Substitutions in a minibinder against importin subunit beta-1

Target, importin subunit beta-1 from Mesangiospermae (possibly one domain): MFVMPMLQSAAELSAHTSEADDEKLEYTNLLRNGILEAYSGIFQGIKNSTKTQLLIPHALHILQFLHSIYMEKDMDDVVMKTAIGVLGDLADTLGSNASSLFQQSLSSRDILSECLSSEDHLIKESAEWARLAIGRAIYV

Starting minibinder, 66 residues: GRPRRRALFSVSFDADGNVTAVLNVRPGRDPEINRVLIRFFRALLPHAKDPEVRARIEEAIRELES

Modelled complex:
């Protein structure tokens, strides 16, 4: 996918933003959400194609991006909802090829657990779907 | 309150990797982020066949450059 290097560059800039005023943080979260929605759209677009294996190196970078933004305390609710959707899309699209990626990602479990406990019904529903997709990817 | 459900931008792709929609582009104050977004949208142009989609990408670039 020709746009993946540019998405990765944008993600790296938004993941390592230093402590900023509230306006910069809010803009950064809007950027993060746009990046995550684009990832989800790419996974959904190539799902069930023969090209899914080409996404494995990019999946690693996506998980690293999610780790970076999760390690920033007080993760935005909109970003969290989109992030759990991306985790589910990654698992659903890559299947067992994503098993080691999910097992090595420390933040994916924490993100999933937090979203499963959310008081926001939409986040919780997305997390329940993602849990099933990740479970299918990990179980051989 | 601030809208929690909006993204800075939204792009859609078809199965061949062609760009089919671009929505909600909003430039910010950080010129480094704006420059990365300009590169991103310029990279989309070769993959945008629909003239309306191309016009949206070009408008996004103009807004980011201003």
């Amino acid at each position: 996918m020709f746009v993946m290097p540019m998405l990765q560059s944008a993600a790296e800039l938004s993941a390592h933003t230093s402590e900023a005023d509230d306006e910069k943080l809010e803009y950064t979260n809007l950027l993060r959400n746009g990046i995550l929605e684009a990832y989800s759209g790419i996974f959904q677009g190539i799902k069930n194609s023969t090209k899914t294996q080409l996404l494995i190196p990019h999946a690693l970078h996506i998980l690293q991006f999610l780790h970076s933004i999760y390690m920033e305390k007080d993760m935005d609710d909109v970003v969290m909802k989109t992030a759990i959707g991306v985790l589910g899309d990654l698992a659903d699209t890559l299947g067992s090829n994503a098993s080691s990626l999910f097992q090595q990602s420390l933040s994916s479990r924490d993100i999933l657990s937090e979203c499963l406990s959310s008081e926001d019904h939409l986040i919780k529903e997305s997390a329940e779907w993602a849990r099933l997709a990740i479970g299918r990817a990990i179980y051989v | 309150g601030r809208p929690r459900r909006r993204a800075l931008f939204s792009v859609s792709f078809d199965a061949d990797g062609n760009v089919t929609a671009v929505l909600n582009v909003r430039p910010g104050r950080d010129p480094e982020i704006n420059r990365v977004l300009i590169r991103f949208f310029r990279a989309l142009l070769p993959h945008a066949k629909d003239p309306e989609v191309r016009a949206r990408i070009e408008e996004a670039i103009r807004e980011l450059e201003s």

The site was mostly helical and hydrophobic, with an acidic edge at target Asp21 and Glu23. The binder's first helix lay along target Phe2, Val3, Met6, Leu7, Ala10 and Leu13. Its loops met target Tyr27, Leu30, Leu31, Gly34 and Ile35, and its first strand reached target Ile42. All structures and binding outcomes here were computational estimates, and none was measured.

The first mutant put lysine in place of Arg2 and glutamate in place of Arg29, and predicted affinity held level. Neither residue at loop position 2 had a steady partner. Binder Arg29 had formed a salt bridge with target Glu23, yet a like charge there was tolerated, suggesting that the bridge contributed little.

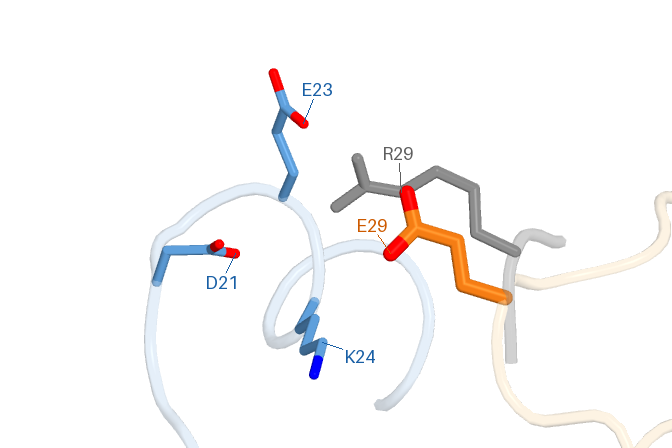
Glutamate (orange) in place of Arg29 (gray), with target Asp21, Glu23 and Lys24 (blue). The close-ups each come from a single predicted structure, whose polar contacts are dashed; a bond that most other predictions lack is treated as absent in the text.

Phenylalanine in place of Arg5 left the modelled interaction about as strong as at the start. The loop arginine had only grazed target Val78, and the ring found no lasting contact.

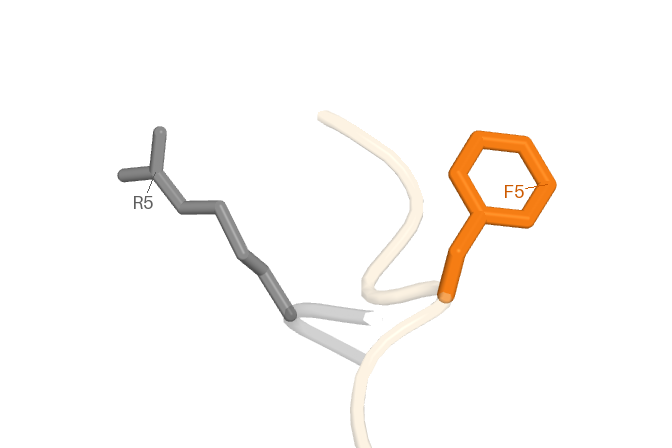
Phenylalanine in place of Arg5, with the old binder overlaid on the new pose.

Valine in place of Leu8 with alanine in place of Gly28 raised predicted affinity, and this mutant became the current lead. Valine kept the loop's contacts with target Tyr27, Leu30 and Leu31, including the backbone hydrogen bond to Leu30. Alanine retained a backbone hydrogen bond to target Tyr27 and added packing against it. Either substitution could have supplied the gain.

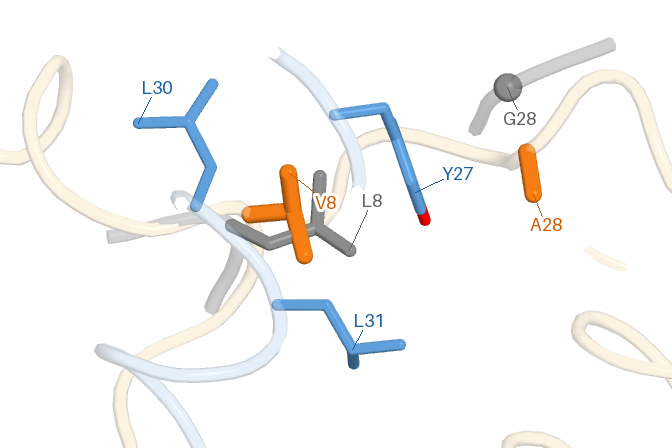
Valine in place of Leu8 and alanine in place of Gly28, with target Tyr27, Leu30 and Leu31.

Asparagine in place of Val8 with tyrosine in place of Glu32 was computed to be highly unfavorable. No reliable pose emerged. A polar amide may have suited valine's hydrophobic patch poorly, or tyrosine may have crowded target Leu13 beside the binder helix.

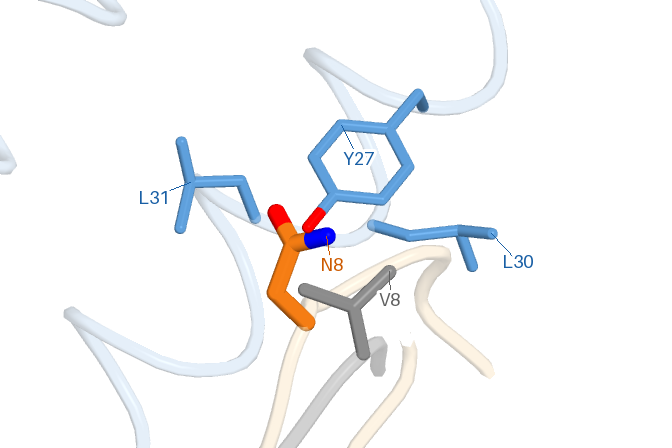
Asparagine in place of Val8, overlaid on the earlier pose, with target Tyr27, Leu30 and Leu31.

With proline in place of Arg2 and lysine in place of Asp16, the modelled interaction got stronger, and both loop substitutions were carried forward. Proline had no steady partner, and lysine merely brushed target Gly45. Elsewhere, binder Phe13 gained packing against target Gly41, and binder Arg29 against target Glu23, so the benefit may have been indirect.

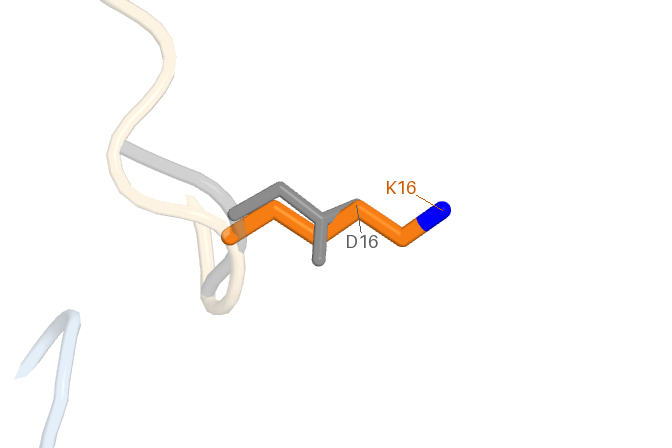
Lysine in place of Asp16.

Isoleucine in place of Arg26 with aspartate in place of Leu44 underperformed the current lead in silico. Loop position 26 kept its backbone hydrogen bond to target Tyr27 but lost its packing there. On the helix, leucine's contact with target Val3 gave way to a charge barely reaching hydrophobic target Phe2 and Val3, probably a poor exchange.

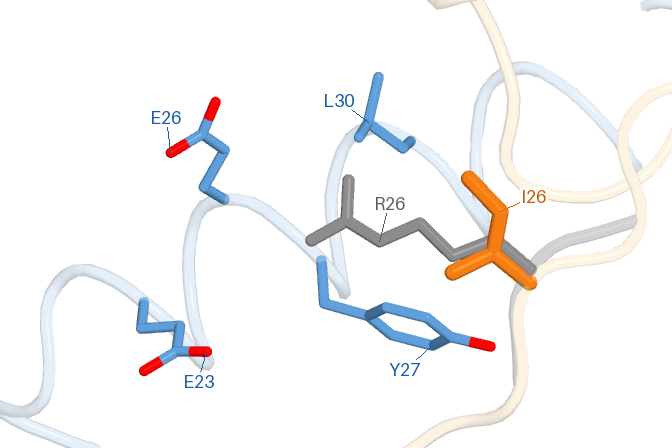
Isoleucine in place of Arg26, with target Glu23, Glu26, Tyr27 and Leu30.

Histidine in place of Phe9 with proline in place of Arg39 lowered predicted affinity sharply. The loop phenylalanine had rested on target Leu31, Gly34 and Ile35, whereas histidine held no steady contact, and the pose shifted. Proline nearly lost contact with target Met6 and may also have distorted the binder helix.

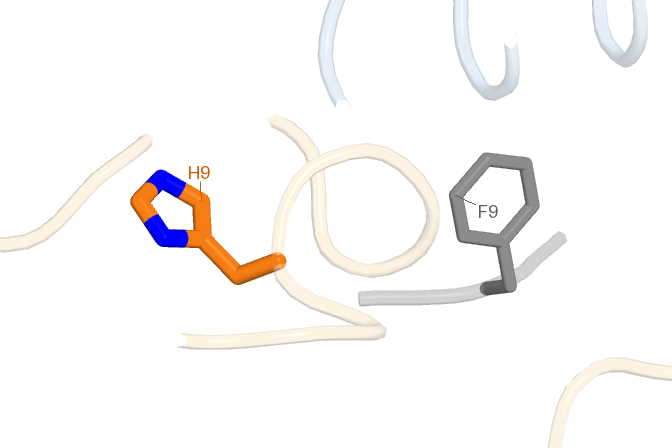
Histidine in place of Phe9, with the old binder overlaid on the new pose.

Alanine in place of Val36 made the modelled interaction far stronger, and this mutant became the current lead. Valine had touched target Ser9, Ala10 and Leu13. Alanine touched only Ala10, while binder Ile33 regained a contact with target Leu31. The smaller, helix-favoring residue probably let the helices settle together better, despite touching less itself.

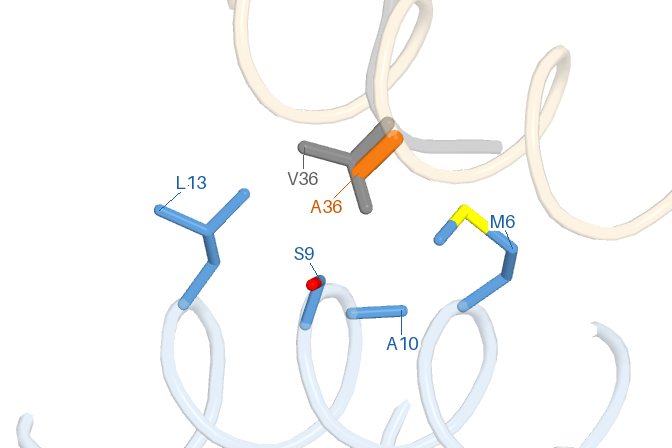
Alanine in place of Val36, with target Met6, Ser9, Ala10 and Leu13.

With leucine in place of both Phe13 and Arg26, predicted affinity fell steeply. Position 26 kept its hydrogen bond and packing with target Tyr27. On the strand, leucine still reached target Ile42 but no longer Gly41. That pointed tentatively to the missing ring, since glycine leaves a flat patch that an aromatic side chain can cover.

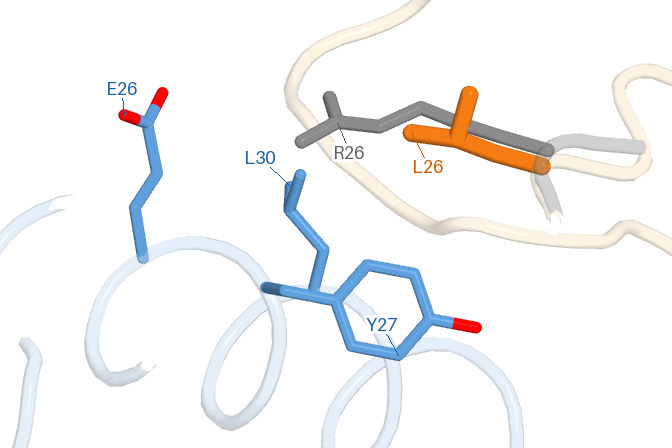
Leucine in place of Arg26, with target Glu26, Tyr27 and Leu30.

Serine in place of Gly1 with glycine in place of Ala28 was computed to be neutral, so the current lead stayed. Position 1 had no steady contact. Glycine lost the packing against target Tyr27 but kept the backbone hydrogen bond, hinting that alanine's methyl group was dispensable.

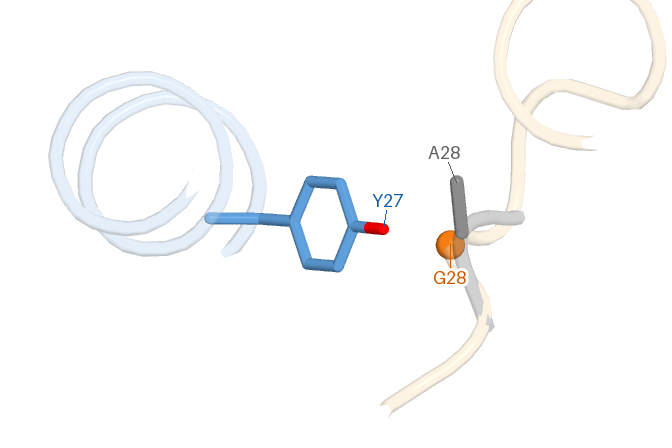
Glycine in place of Ala28, with target Tyr27.

Arginine in place of Phe9 weakened the modelled interaction greatly, and the binder could not be placed with confidence. This lone substitution isolated position 9. The nonpolar surface of target Leu31, Gly34 and Ile35 presumably offered nothing to offset burying a charge.

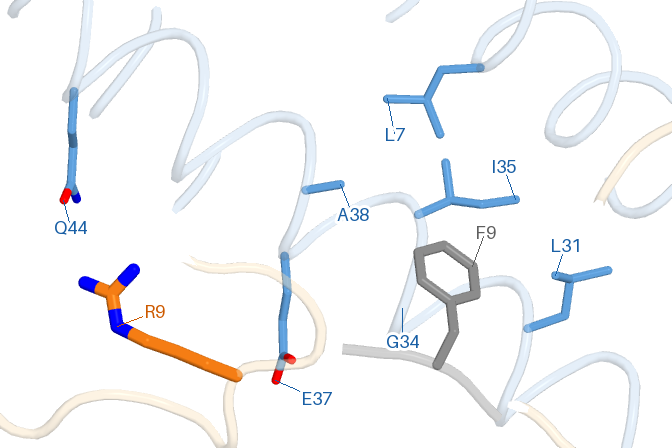
Arginine in place of Phe9, overlaid on the earlier pose, with target Leu31, Gly34 and Ile35.

Alanine in place of Arg39 with tyrosine in place of Phe40 underperformed badly in silico. Both helix positions kept their partners, target Met6 for alanine and target Val3, Met6 and Leu7 for tyrosine, so the contacts did not explain the loss. Burial of the new hydroxyl was one possibility.

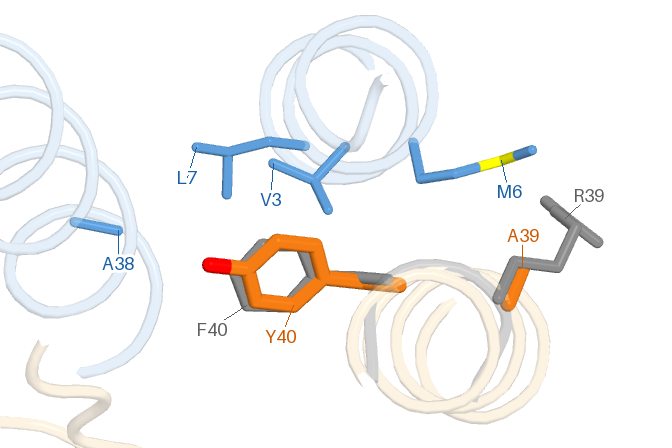
Tyrosine in place of Phe40 and alanine in place of Arg39, with target Val3, Met6 and Leu7.

Lysine in place of Arg5 with valine in place of Ala28 sent predicted affinity far down and left no trustworthy pose. Binder Arg5 had lacked a steady partner, so suspicion fell on the branched valine, which may not have fitted against target Tyr27.

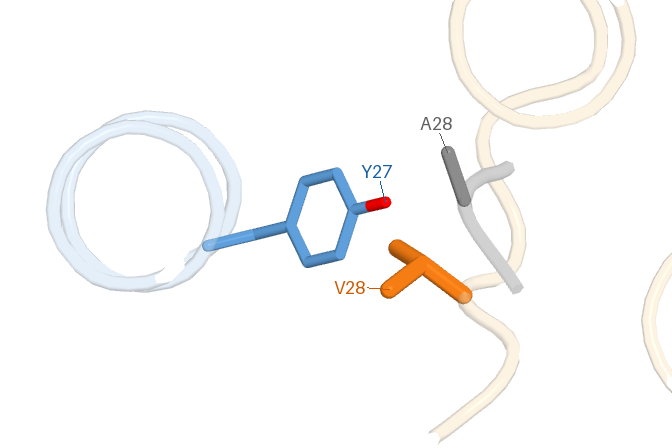
Valine in place of Ala28, with target Tyr27.

Isoleucine in place of Arg26, this time alone, roughly matched the current lead in silico and was not kept. The backbone hydrogen bond to target Tyr27 survived without the packing. This tolerance suggested that aspartate at binder position 44, and less directly leucine at 13, had caused the earlier paired losses.

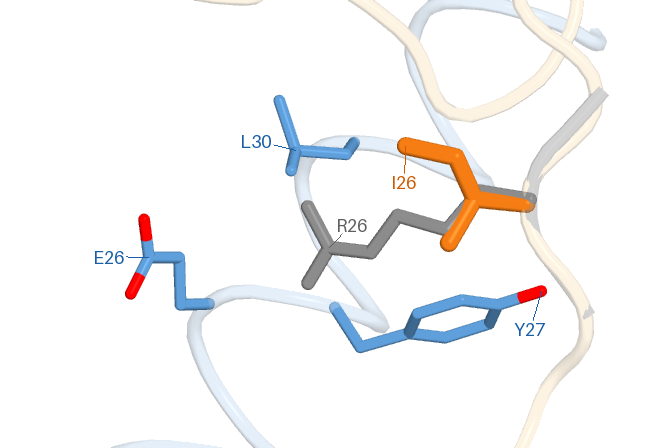
Isoleucine in place of Arg26, with target Glu26, Tyr27 and Leu30.

Phenylalanine in place of Ala7 with valine in place of Ala28 was computed to be strongly unfavorable, with no dependable pose. Binder Ala7 had skimmed target Leu30, Asn33, Gly34 and Glu37, perhaps leaving no room for a ring. Valine at 28 had already accompanied one large loss, however, and could have sufficed.

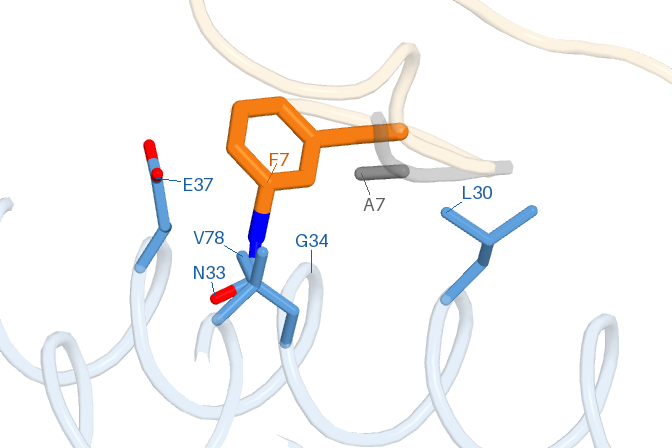
Phenylalanine in place of Ala7, with target Leu30, Asn33, Gly34 and Glu37.

With tyrosine in place of Phe9 and isoleucine in place of Arg39, the modelled interaction got much weaker. Isoleucine lay against target Met6 and Ala10. Tyrosine left target Gly34 and Ile35 and hydrogen-bonded to the backbone of target Leu30 and Leu31. The pose shifted and binder Val8 lost its backbone bond, so satisfying the hydroxyl may have displaced the loop.

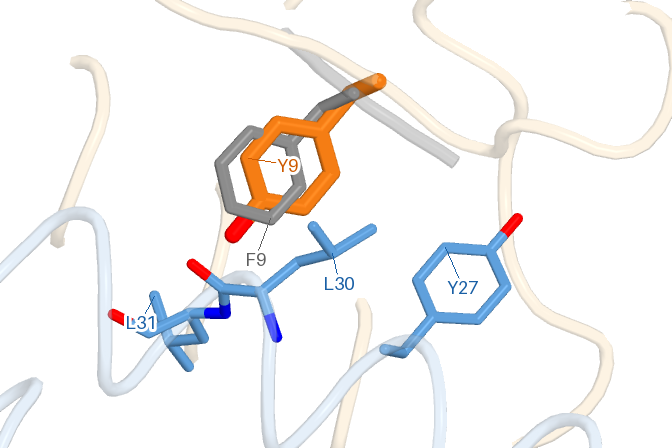
Tyrosine in place of Phe9, old binder overlaid on the new pose, with target Tyr27, Leu30 and Leu31.

Leucine in place of Ala7 with lysine in place of Arg29 cut predicted affinity severely. Lysine kept the salt bridge to target Glu23 but lost the one to Asp21. Binder Arg6 and Val8 lost their backbone hydrogen bonds to target Asn33 and Leu30. Since position 29 had earlier tolerated charge reversal, bulk at position 7 seemed the likelier cause.

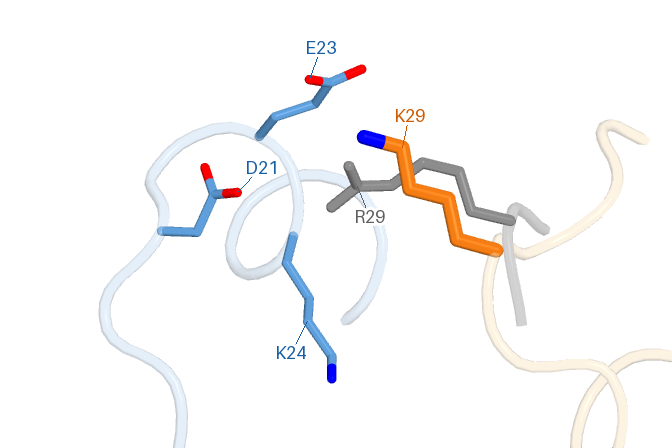
Lysine in place of Arg29, with target Asp21, Glu23 and Lys24.

Tyrosine in place of Ala28 with glycine in place of Glu32 underperformed by a wide margin in silico. Tyrosine lay against target Lys24 and Tyr27 but gave up the backbone hydrogen bond. Glycine scarcely reached target Leu13 and may have loosened the helix, whose Ile33 lost target Leu13 and Leu31. Either change could have been responsible.

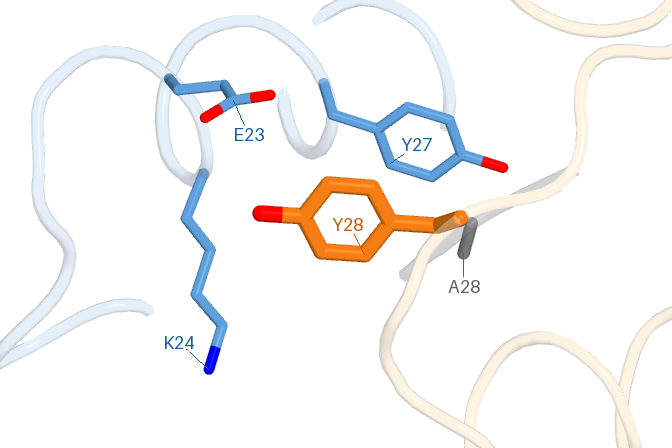
Tyrosine in place of Ala28, with target Glu23, Lys24 and Tyr27.

Glutamine in place of Phe9 with lysine in place of Ala36 was computed to be very unfavorable. The binder took a different pose, with glutamine against target Glu37 and lysine just grazing target Leu13. Both had left nonpolar surfaces that probably suited long polar side chains poorly.

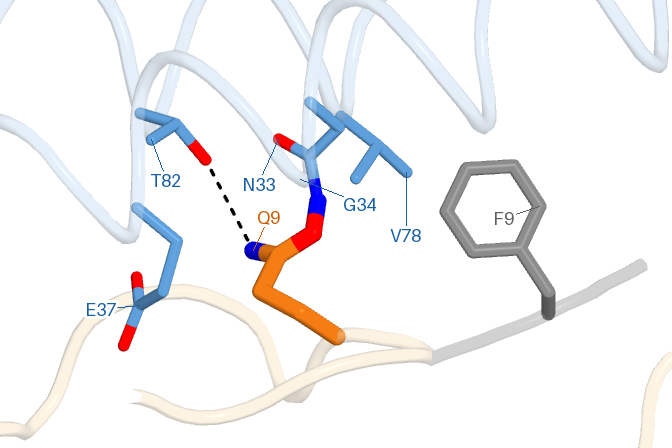
Glutamine in place of Phe9, old binder overlaid on the new pose, with target Asn33, Gly34 and Glu37.

The best design carried proline in place of Arg2, valine in place of Leu8, lysine in place of Asp16, alanine in place of Gly28 and alanine in place of Val36. It far outperformed the start in silico, and its interface was predicted with confidence.

Final sequence: GPPRRRAVFSVSFDAKGNVTAVLNVRPARDPEINRALIRFFRALLPHAKDPEVRARIEEAIRELES

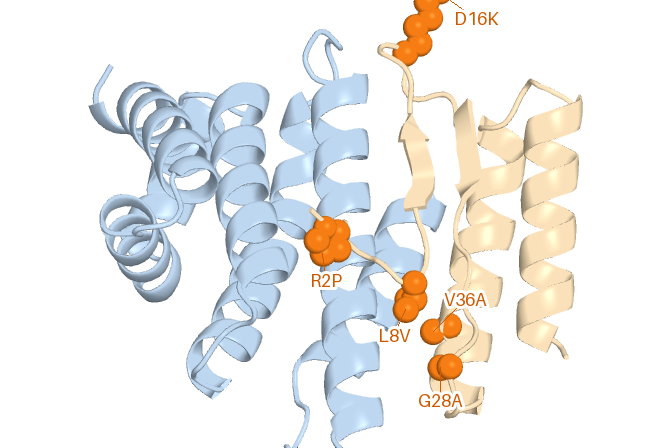
The final complex, with the target pale blue, the binder pale orange and the changed side chains as orange spheres.

The predictions favored a close hydrophobic fit anchored by backbone hydrogen bonds. The clearest preferences were phenylalanine at binder position 9, over target Leu31, Gly34 and Ile35, and a small alanine at 36, opposite target Ala10. Paired substitutions gave more tentative support to binder Val8 against target Tyr27, Leu30 and Leu31, binder Phe13 over target Gly41 and Ile42, and binder Phe40 and Leu44 around target Val3. Small residues at binder positions 7 and 28 appeared to preserve the loops' backbone bonds to target Tyr27, Leu30 and Asn33, while positions 26 and 29 looked more permissive. The predictions disfavored mutants that put charged or polar groups on the hydrophobic patches, bulk at 7 or 28, or proline or glycine in the contacting helix.